# Substitutions in a nanobody against a bacterial outer membrane protein

The target was a bacterial outer membrane protein beta-barrel domain-containing protein.

Target sequence: MMTRAPLALALLALLASADPAGAQAKPRPRPAPQSRSIQIGGYAMFGQFNFAAIDTFDAVLGRTSGPIFGGGATVGLPFGGLFVDIGAWRFKQDGERVIVVNNEVFPLGIPLTVTIIPVEYTAGWKFLRGRSRLVPYVGAGMTSFGYKETSTFAGAGEDVEDRFNGYHVMGGIEFKVMRWLGVGGEFAWTTIPDSIGTGGVSETFNETDLGGTSFRARITIGR

Starting nanobody, numbered sequentially: QVQLQESGGGLVQPGGSLRLSCAASGLTLSDYFASWYRQAPGKERELVATTSRSGGNTQYADSVKGRFTISRDNAKNTVSLQMNSLKPEDTAVYYCNLWERLGPDGPDYWGQGTQVTVSS

Predicted starting complex, target first:
């Protein structure tokens, strides 16, 4: 919903338009690639998540970013570079409850822990799959944010637990160290529209998107 | 049209007691955490006491521990602050605050305040 979507869509379209499929000017047939089989991998990832709601989470956490860890499964389909992926990761940081009085932020000294556990469903395209050890890729999909606010001050049933849905786009590069082992890095842009901003601090800062950006390193194992 | 009305303030001698009350209307108190704040002239507003929605957890500023007690009556939609062994430094305007969520999103409500003056 915010202005960042046009940039992410433009980047995805640019990368997709760079697909070299079908533009053969010189007829030099090559043997069919050995990528006709399904490729299945499991991965671990770690990286950093950065909030779009910068002022909101700077106020409550004293930071706008933090480390993430997760993993998932990726499947390369026997249709060129097409792949699908499901992954999940965790962001968890401590902070404190704050309030706004006369447009000023006051800390309450009540402990707060924010935990975010996204589940990402991605479809995309791997370039040069089966032809290079260096495999650039792009993808887009749906994201389900498990969002939780907890506190040692709150009793049972007083925690906040919500689930918000949104979308992501991503791009990355995998290096095939061996046939069964890849390492890579990726950047993701995630939007979770209208998930905050309904009152209090987030409304005061006019921030409504619980999403953000992330850089992830992956270690993938599989054939 | 949520309204919070504080009452029970006034002038008291050192060592005396007062009981502040906050009557809420336009909301169901059991959905809210409750806090008392105070602001002395020329100073920043500070937390005095807070209680969880159920009343099972409470937290007090160090300066009032053992002297002040926060309580809630969800059936009457009221929050109270019992203030004992009052000192001149407790002189301030006391504000009732209700807040729905632990984190940064969700409504907060404030009363207009009630004056407490501790003077001999």
């Amino acid at each position: 919903m915010m202005t960042r979507a046009p940039l992410a869509l433009a980047l995805l379209a640019l990368l997709a338009s760079a697909d070299p499929a079908g533009a053969q000017a010189k007829p030099r047939p090559r043997p069919a690639p050995q990528s006709r089989s399904i490729q299945i991998g499991g991965y671990a990832m770690f990286g950093q998540f950065n909030f779009a709601a910068i002022d909101t989470f700077d106020a409550v956490l004293g930071r706008t970013s933090g480390p993430i860890f997760g993993g998932g499964a990726t499947v390369g389909l026997p249709f060129g570079g097409l792949f699908v992926d499901i992954g999940a990761w965790r962001f968890k940081q401590d902070g404190e409850r704050v309030i706004v009085v006369n447009n000023e932020v006051f800390p309450l000294g009540i402990p707060l822990t924010v935990t975010i556990i996204p589940v990402e469903y991605t479809a995309g395209w791997k370039f040069l799959r089966g032809r290079s050890r260096l495999v650039p890729y792009v993808g887009a999909g749906m994201t389900s944010f498990g969002y939780k606010e907890t506190s040692t001050f709150a009793g049972a049933g007083e925690d906040v637990e919500d689930r918000f849905n949104g979308y992501h786009v991503m791009g990355g590069i995998e290096f095939k160290v061996m046939r069964w082992l890849g390492v890579g890095g990726e950047f993701a842009w995630t939007t979770i529209p209208d998930s905050i901003g309904t009152g209090g601090v987030s409304e005061t800062f006019n921030e409504t998107d619980l999403g953000g950006t992330s850089f992830r390193a992956r270690i993938t194992i599989g054939r | 049209q949520v309204q919070l009305q504080e009452s029970g303030g006034g002038l008291v001698q050192p060592g005396g007691s007062l009981r502040l009350s906050c009557a809420a209307s336009g909301l169901t108190l059991s959905d809210y955490f409750a806090s008392w704040y105070r602001q002395a002239p020329g100073k920043e507003r500070e937390l005095v006491a807070t209680t969880s929605r159920s009343g099972g957890n409470t937290q007090y500023a160090d300066s009032v521990k053992g002297r002040f007690t926060i309580s809630r009556d969800n059936a009457k939609n009221t929050v109270s602050l019992q203030m004992n062994s009052l000192k001149p430094e407790d002189t301030a305007v006391y504000y009732c605050n209700l807040w729905e969520r632990l984190g940064p999103d969700g409504p907060d409500y404030w009363g207009q305040g009630t004056q407490v003056t501790v003077s001999s």

All structures and outcomes below were computed predictions, not laboratory measurements.

## p.Arg101Ile + p.Asp105Gly

In the nanobody's CDR3, Arg101 formed a salt bridge with target Asp162, while Asp105 hydrogen-bonded to target Gly197, Thr198 and Ser202. Replacing both reduced predicted binding. Ile101 lay against target Glu149 and Thr150, but Gly105 only grazed the target. Losing the aspartate's hydrogen bonds was a plausible cause, although neither substitution was tested alone.

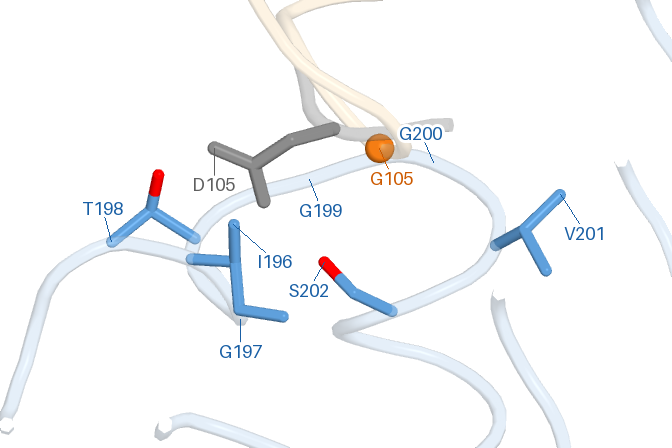
The p.Asp105Gly site, with the old side chain in gray, the new residue in orange and target residues Ile196 to Ser202 in blue. Here and below, any dashes link polar atoms that lie close in one sampled model; the text counts only contacts that most of the models share.

## p.Arg101Lys + p.Asp105Val + p.Pro107Glu

The same two charged residues were replaced along with Pro107, which scarcely reached target Gly199. The combination was predicted to be harmful. Lys101 touched target Val160 without a salt bridge, Val105 kept only the contact with target Ile196, and Glu107 added little. Valine cannot reproduce aspartate's side-chain hydrogen bonds, which may explain part of the loss.

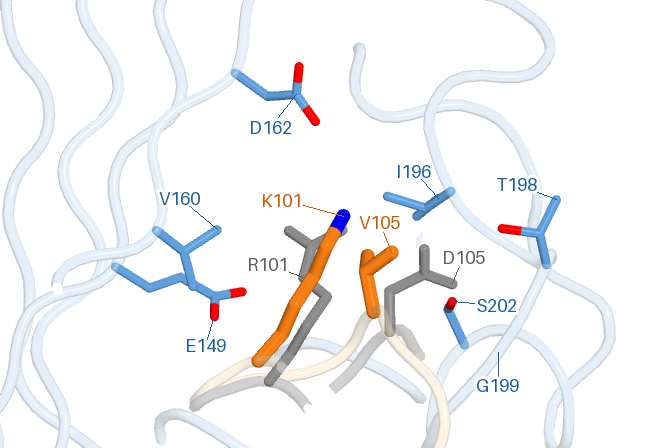
Substitutions p.Asp105Val and p.Arg101Lys, with target Val160, Asp162, Ile196 and Thr198.

## p.Arg101Met

Besides pairing with target Asp162, Arg101 touched target Val160 and bonded through its backbone to target Arg97. With methionine as the only change, predicted binding improved, and this variant became the parent. Met101 rested across target Glu149, Thr150, Ser151 and Val160. The broader fit of a flexible, uncharged chain apparently outweighed the salt bridge, which often contributes little when exposed to water.

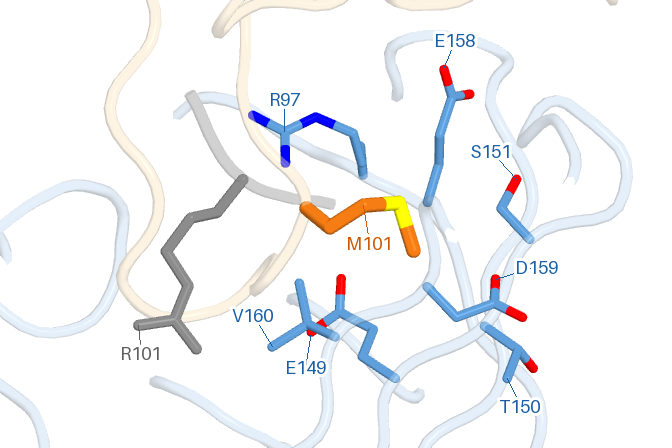
Substitution p.Arg101Met, with target Glu149, Thr150, Ser151 and Val160.

## p.Arg53Asn

Arg53 in CDR2 lay against target Glu158 and made a backbone hydrogen bond to it. The asparagine variant was much less likely to bind, by the model. Asn53 still touched the glutamate but lost that bond, and nearby binder Asn57 let go of target Ala154. A long, positive side chain probably suited this acidic spot better.

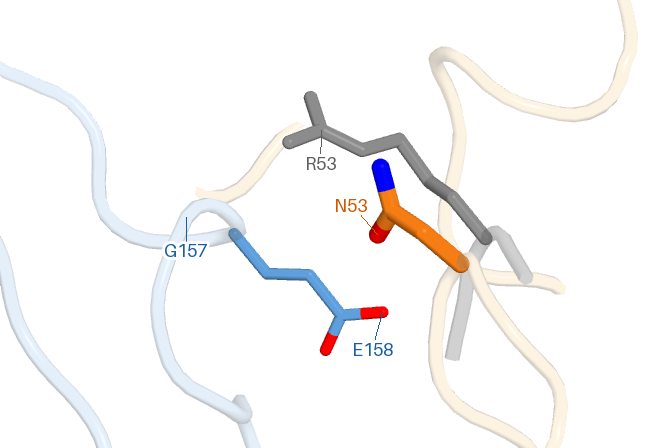
Substitution p.Arg53Asn, with target Gly157 and Glu158.

## p.Asp105Pro + p.Gly106Ile + p.Asp108Ser

In the parent's CDR3, Asp105 hydrogen-bonded to the target loop around Thr198, Gly106 brushed target Arg97 and Gly200, and Asp108 formed a salt bridge with that arginine. Predicted binding was sharply reduced. The model could not place this variant reliably, so no new contacts could be read. Removing two carboxylates and restricting the backbone may both have mattered.

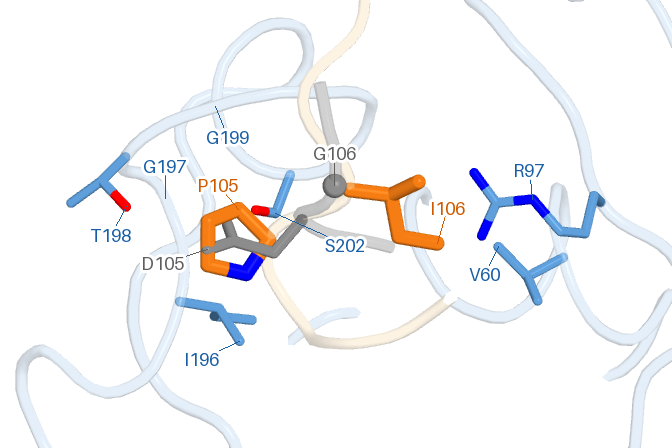
Substitutions p.Asp105Pro and p.Gly106Ile, with target Arg97, Thr198, Gly199 and Ser202.

## p.Leu102Tyr

Leu102 in CDR3 sat against target Tyr147, its backbone bonded to target Glu149. Tyrosine was predicted to be very harmful. It kept those contacts and reached target Val160 and Ser195, but binder Asn57 lost its bonds to target Thr152 and Ala154. Accommodating the long phenol may have shifted the nanobody at CDR2's expense.

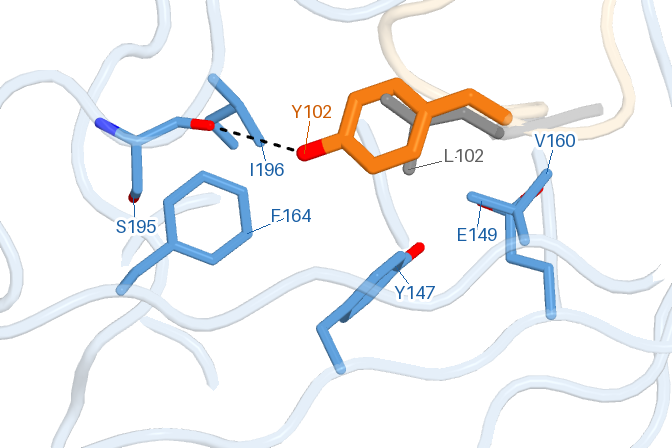
Substitution p.Leu102Tyr, with target Tyr147, Glu149, Val160 and Ser195.

## p.Trp99Gln

Trp99, near the start of CDR3, leaned on target Arg97 and Ile110. Glutamine greatly reduced predicted binding. It hydrogen-bonded to target Arg97 and the Val98 backbone but no longer reached Ile110. Polar bonds seemed a poor replacement for a broad ring that can cover both an arginine and an aliphatic side chain.

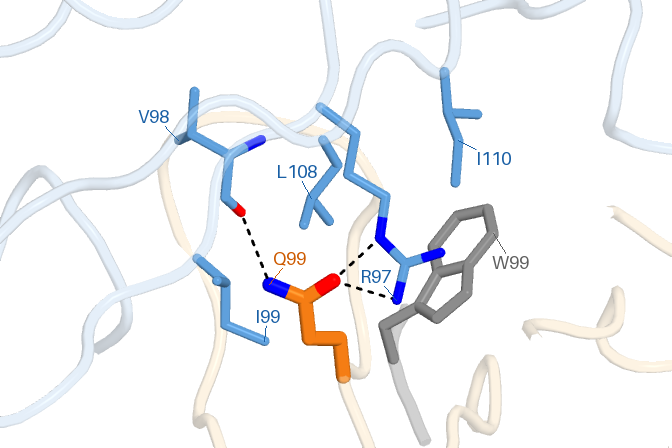
Substitution p.Trp99Gln, with target Arg97, Val98 and Ile110.

## p.Leu102His + p.Pro104Ile

Within CDR3, Leu102 contacted target Tyr147, while Pro104 touched target Phe57 and made backbone bonds to target Val201 and Ser202. The double variant was more likely to bind, by the model, and became the parent. His102 touched target Tyr147 and Val160. Ile104 kept the backbone bonds and nestled among target Thr56, Phe57, Val60, Tyr147 and Ile196. Filling this largely hydrophobic pocket was a likely benefit, though the two substitutions' shares could not be separated.

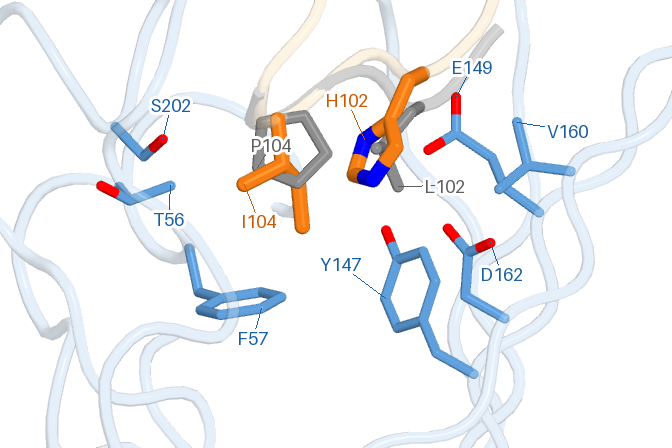
Substitutions p.Pro104Ile and p.Leu102His, with target Thr56, Phe57, Tyr147 and Val160.

## p.Phe33Tyr + p.Thr50Met + p.Met101Arg

Phe33 in CDR1 touched target Ala154 and Glu158, Thr50 in CDR2 met target Phe153, and Met101 covered target Glu149 to Ser151 and Val160. Together the substitutions were predicted to be strongly harmful. Tyr33 bonded to target Glu158 and Met50 reached target Ile110, but Arg101 touched only target Glu158 and Val160. Giving up the methionine's fit probably contributed, in line with the earlier single substitution.

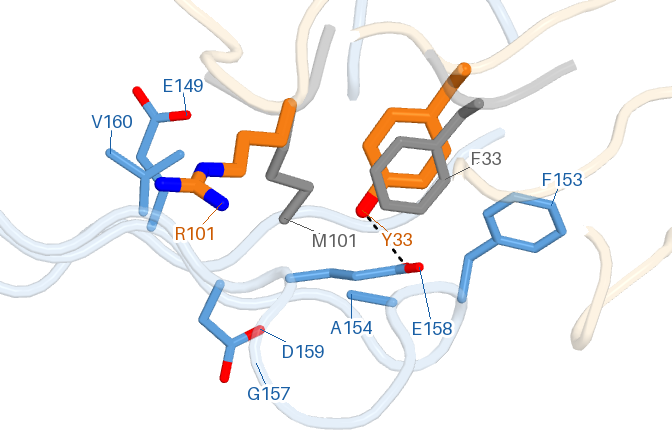
Substitutions p.Met101Arg and p.Phe33Tyr, with target Glu149, Phe153, Glu158 and Val160.

## p.Phe33Tyr + p.Glu100Gly

Here Phe33, beside target Ala154 and Glu158, changed together with CDR3's Glu100, whose backbone bonded to target Arg97. Predicted binding was reduced. Gly100 preserved that bond, and Tyr33 again bonded to target Glu158, while binder Arg53 lost its backbone bond to the same residue. Competition for the glutamate or a floppier CDR3 could have been responsible.

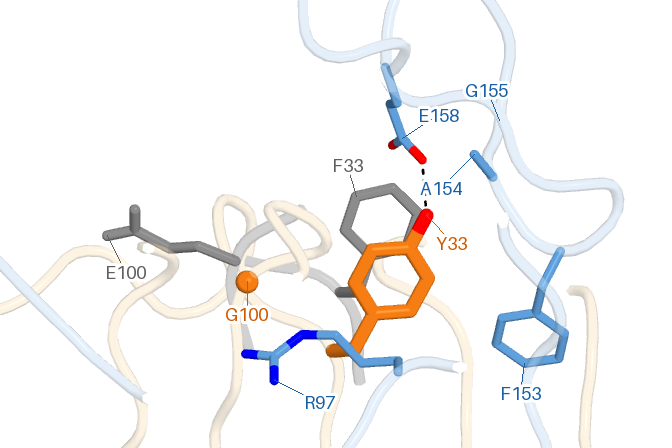
Substitutions p.Phe33Tyr and p.Glu100Gly, with target Arg97, Phe153 and Glu158.

## p.Ser52Asn + p.Gly56Ser + p.Asp108Glu

In CDR2, Ser52 only skimmed the target and Gly56 made no lasting contact, whereas CDR3's Asp108 paired with target Arg97 and touched target Ile99. By the model, this variant was less likely to bind. Asn52 gained a hydrogen bond to target Glu158 and Ser56 stayed clear, while Glu108 lost the salt bridge. The backbones of binder Gly106 and Pro107 also released target Arg97, suggesting that the longer acid fitted poorly.

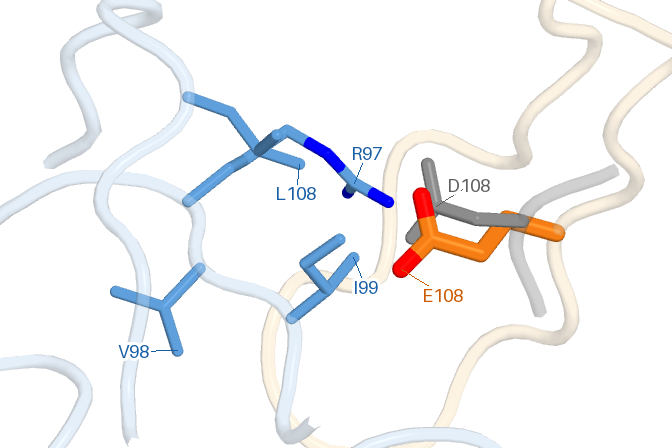
Substitution p.Asp108Glu, with target Arg97 and Ile99.

## p.Trp99Gln in the His102, Ile104 parent

Trp99 still rested on target Arg97 and Ile110 when glutamine was introduced into this parent. Predicted binding was again greatly reduced. Gln99 bonded to target Arg97 and Val98 and even lay against the arginine, but left target Ile110. The changes further along CDR3 evidently did not compensate for the missing ring.

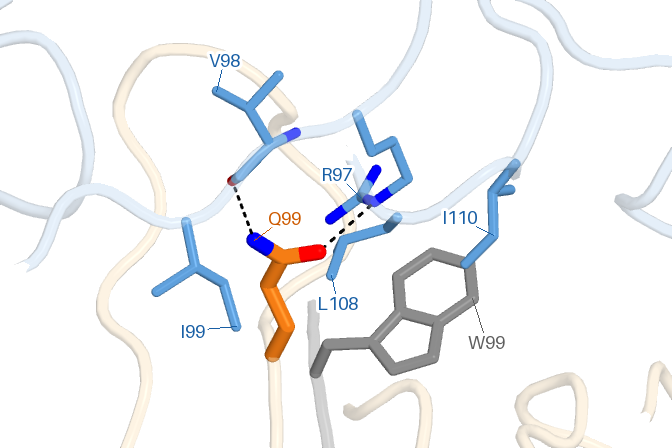
Substitution p.Trp99Gln, with target Arg97, Val98, Ile99 and Ile110.

## p.Trp99Pro

Proline next replaced the tryptophan spanning target Arg97 and Ile110. The model rated this variant far less likely to bind. Pro99 hardly reached the arginine, and binder Phe33 took up contacts with both target residues. As with glutamine, loss of the large aromatic surface was the simplest explanation.

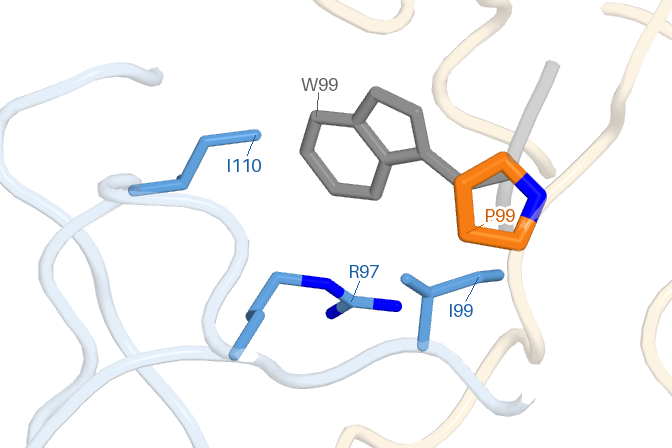
Substitution p.Trp99Pro, with target Arg97, Ile99 and Ile110.

## p.Ser54Leu + p.Ile104Leu + p.Pro107Phe

Ser54 in CDR2 grazed target Glu158, Ile104 occupied the pocket around target Phe57, and Pro107 made a backbone bond to target Arg97. The set was predicted to be helpful and gave the next parent. Leu54 remained peripheral, Leu104 held the pocket without reaching target Ile196, and Phe107 kept its bond while settling against target Gly199. Glycine leaves backbone exposed for a ring to cover, which may have helped, but no substitution could be credited individually.

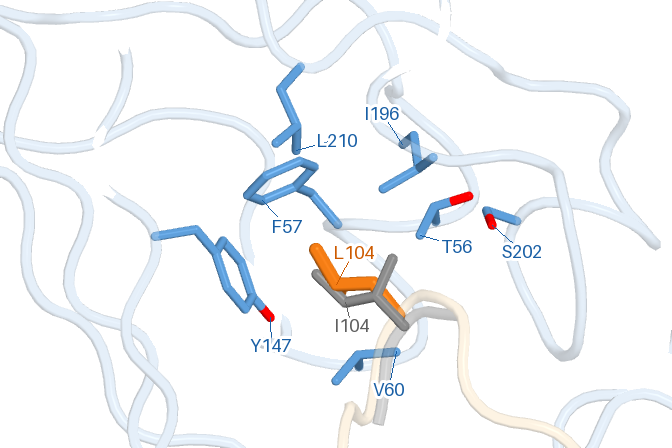
Substitution p.Ile104Leu, with target Thr56, Phe57, Val60 and Tyr147.

## p.Phe33Glu

Phe33 in CDR1 lay against target Ala154 and Glu158. Glutamate there was predicted to be severely harmful. It placed a negative charge near target Glu158, whose salt bridge with binder Arg53 disappeared. Repulsion probably compounded the loss of the ring's contacts.

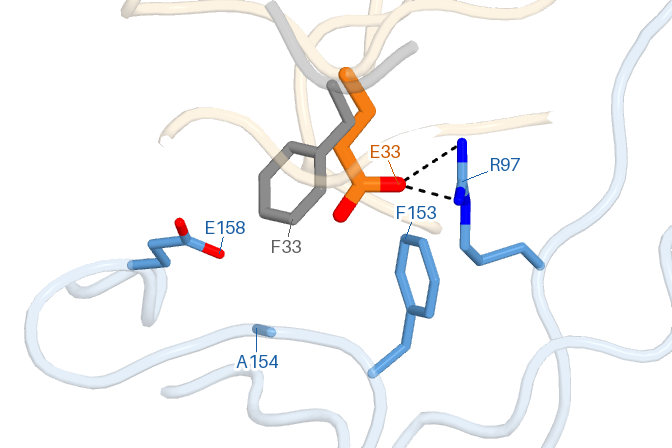
Substitution p.Phe33Glu, with target Phe153, Ala154 and Glu158.

## p.Ser35Pro

Ser35, at the end of CDR1, made only glancing contact with target Ile110. Proline reduced predicted binding substantially. Its contact was equally faint, and binder Met101 merely lost touch with target Ala154, so the interface did not explain the result. Proline lacks a backbone amide hydrogen and may have disturbed the nanobody's own strand.

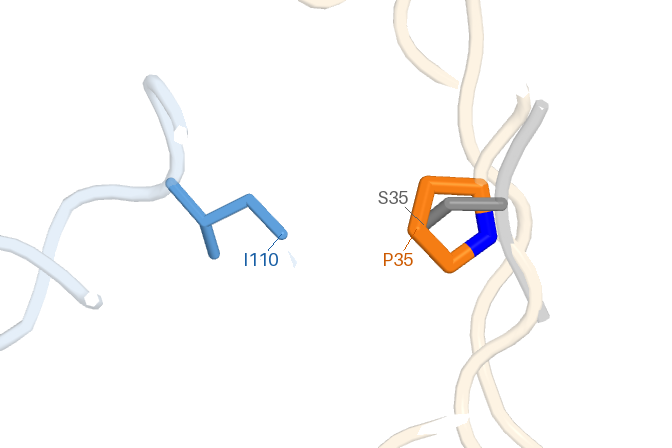
Substitution p.Ser35Pro, with target Ile110.

## The resulting design

The best design carried p.Ser54Leu + p.Arg101Met + p.Leu102His + p.Pro104Leu + p.Pro107Phe relative to the start. Its predicted binding was greatly improved, and its interface was modelled with confidence.

Final sequence: QVQLQESGGGLVQPGGSLRLSCAASGLTLSDYFASWYRQAPGKERELVATTSRLGGNTQYADSVKGRFTISRDNAKNTVSLQMNSLKPEDTAVYYCNLWEMHGLDGFDYWGQGTQVTVSS

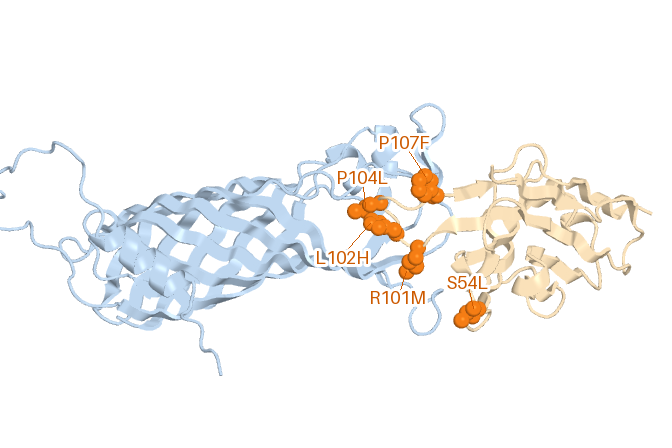
The whole final complex, with the target in pale blue, the binder in pale orange and side chains that differ from the start as orange spheres.

## What the predictions favored

CDR3 carried most of the modelled interface. The predictions favored tryptophan at binder position 99, against target Arg97 and Ile110, and methionine over arginine at 101. The improved combinations placed histidine at 102, isoleucine or leucine at 104 in the target's hydrophobic pocket, and phenylalanine at 107. They also retained binder Asp105, bonded to the target loop around Thr198, and binder Asp108, paired with target Arg97, although these aspartates were only ever changed alongside other residues.

Outside CDR3, the model preferred the binder's nonpolar Phe33 and positive Arg53 beside target Glu158. Binder Leu47, Thr50, Asn57 and Gln59 surrounded target Phe153, while framework Tyr37 and Trp110 covered target Leu108.

In the binder, the predictions argued against an acid at 33, proline at 35, a short neutral residue at 53, loss of the ring at 99 and tyrosine at 102. Extra hydrogen bonds were a poor guide to predicted binding when they came at the cost of established contacts.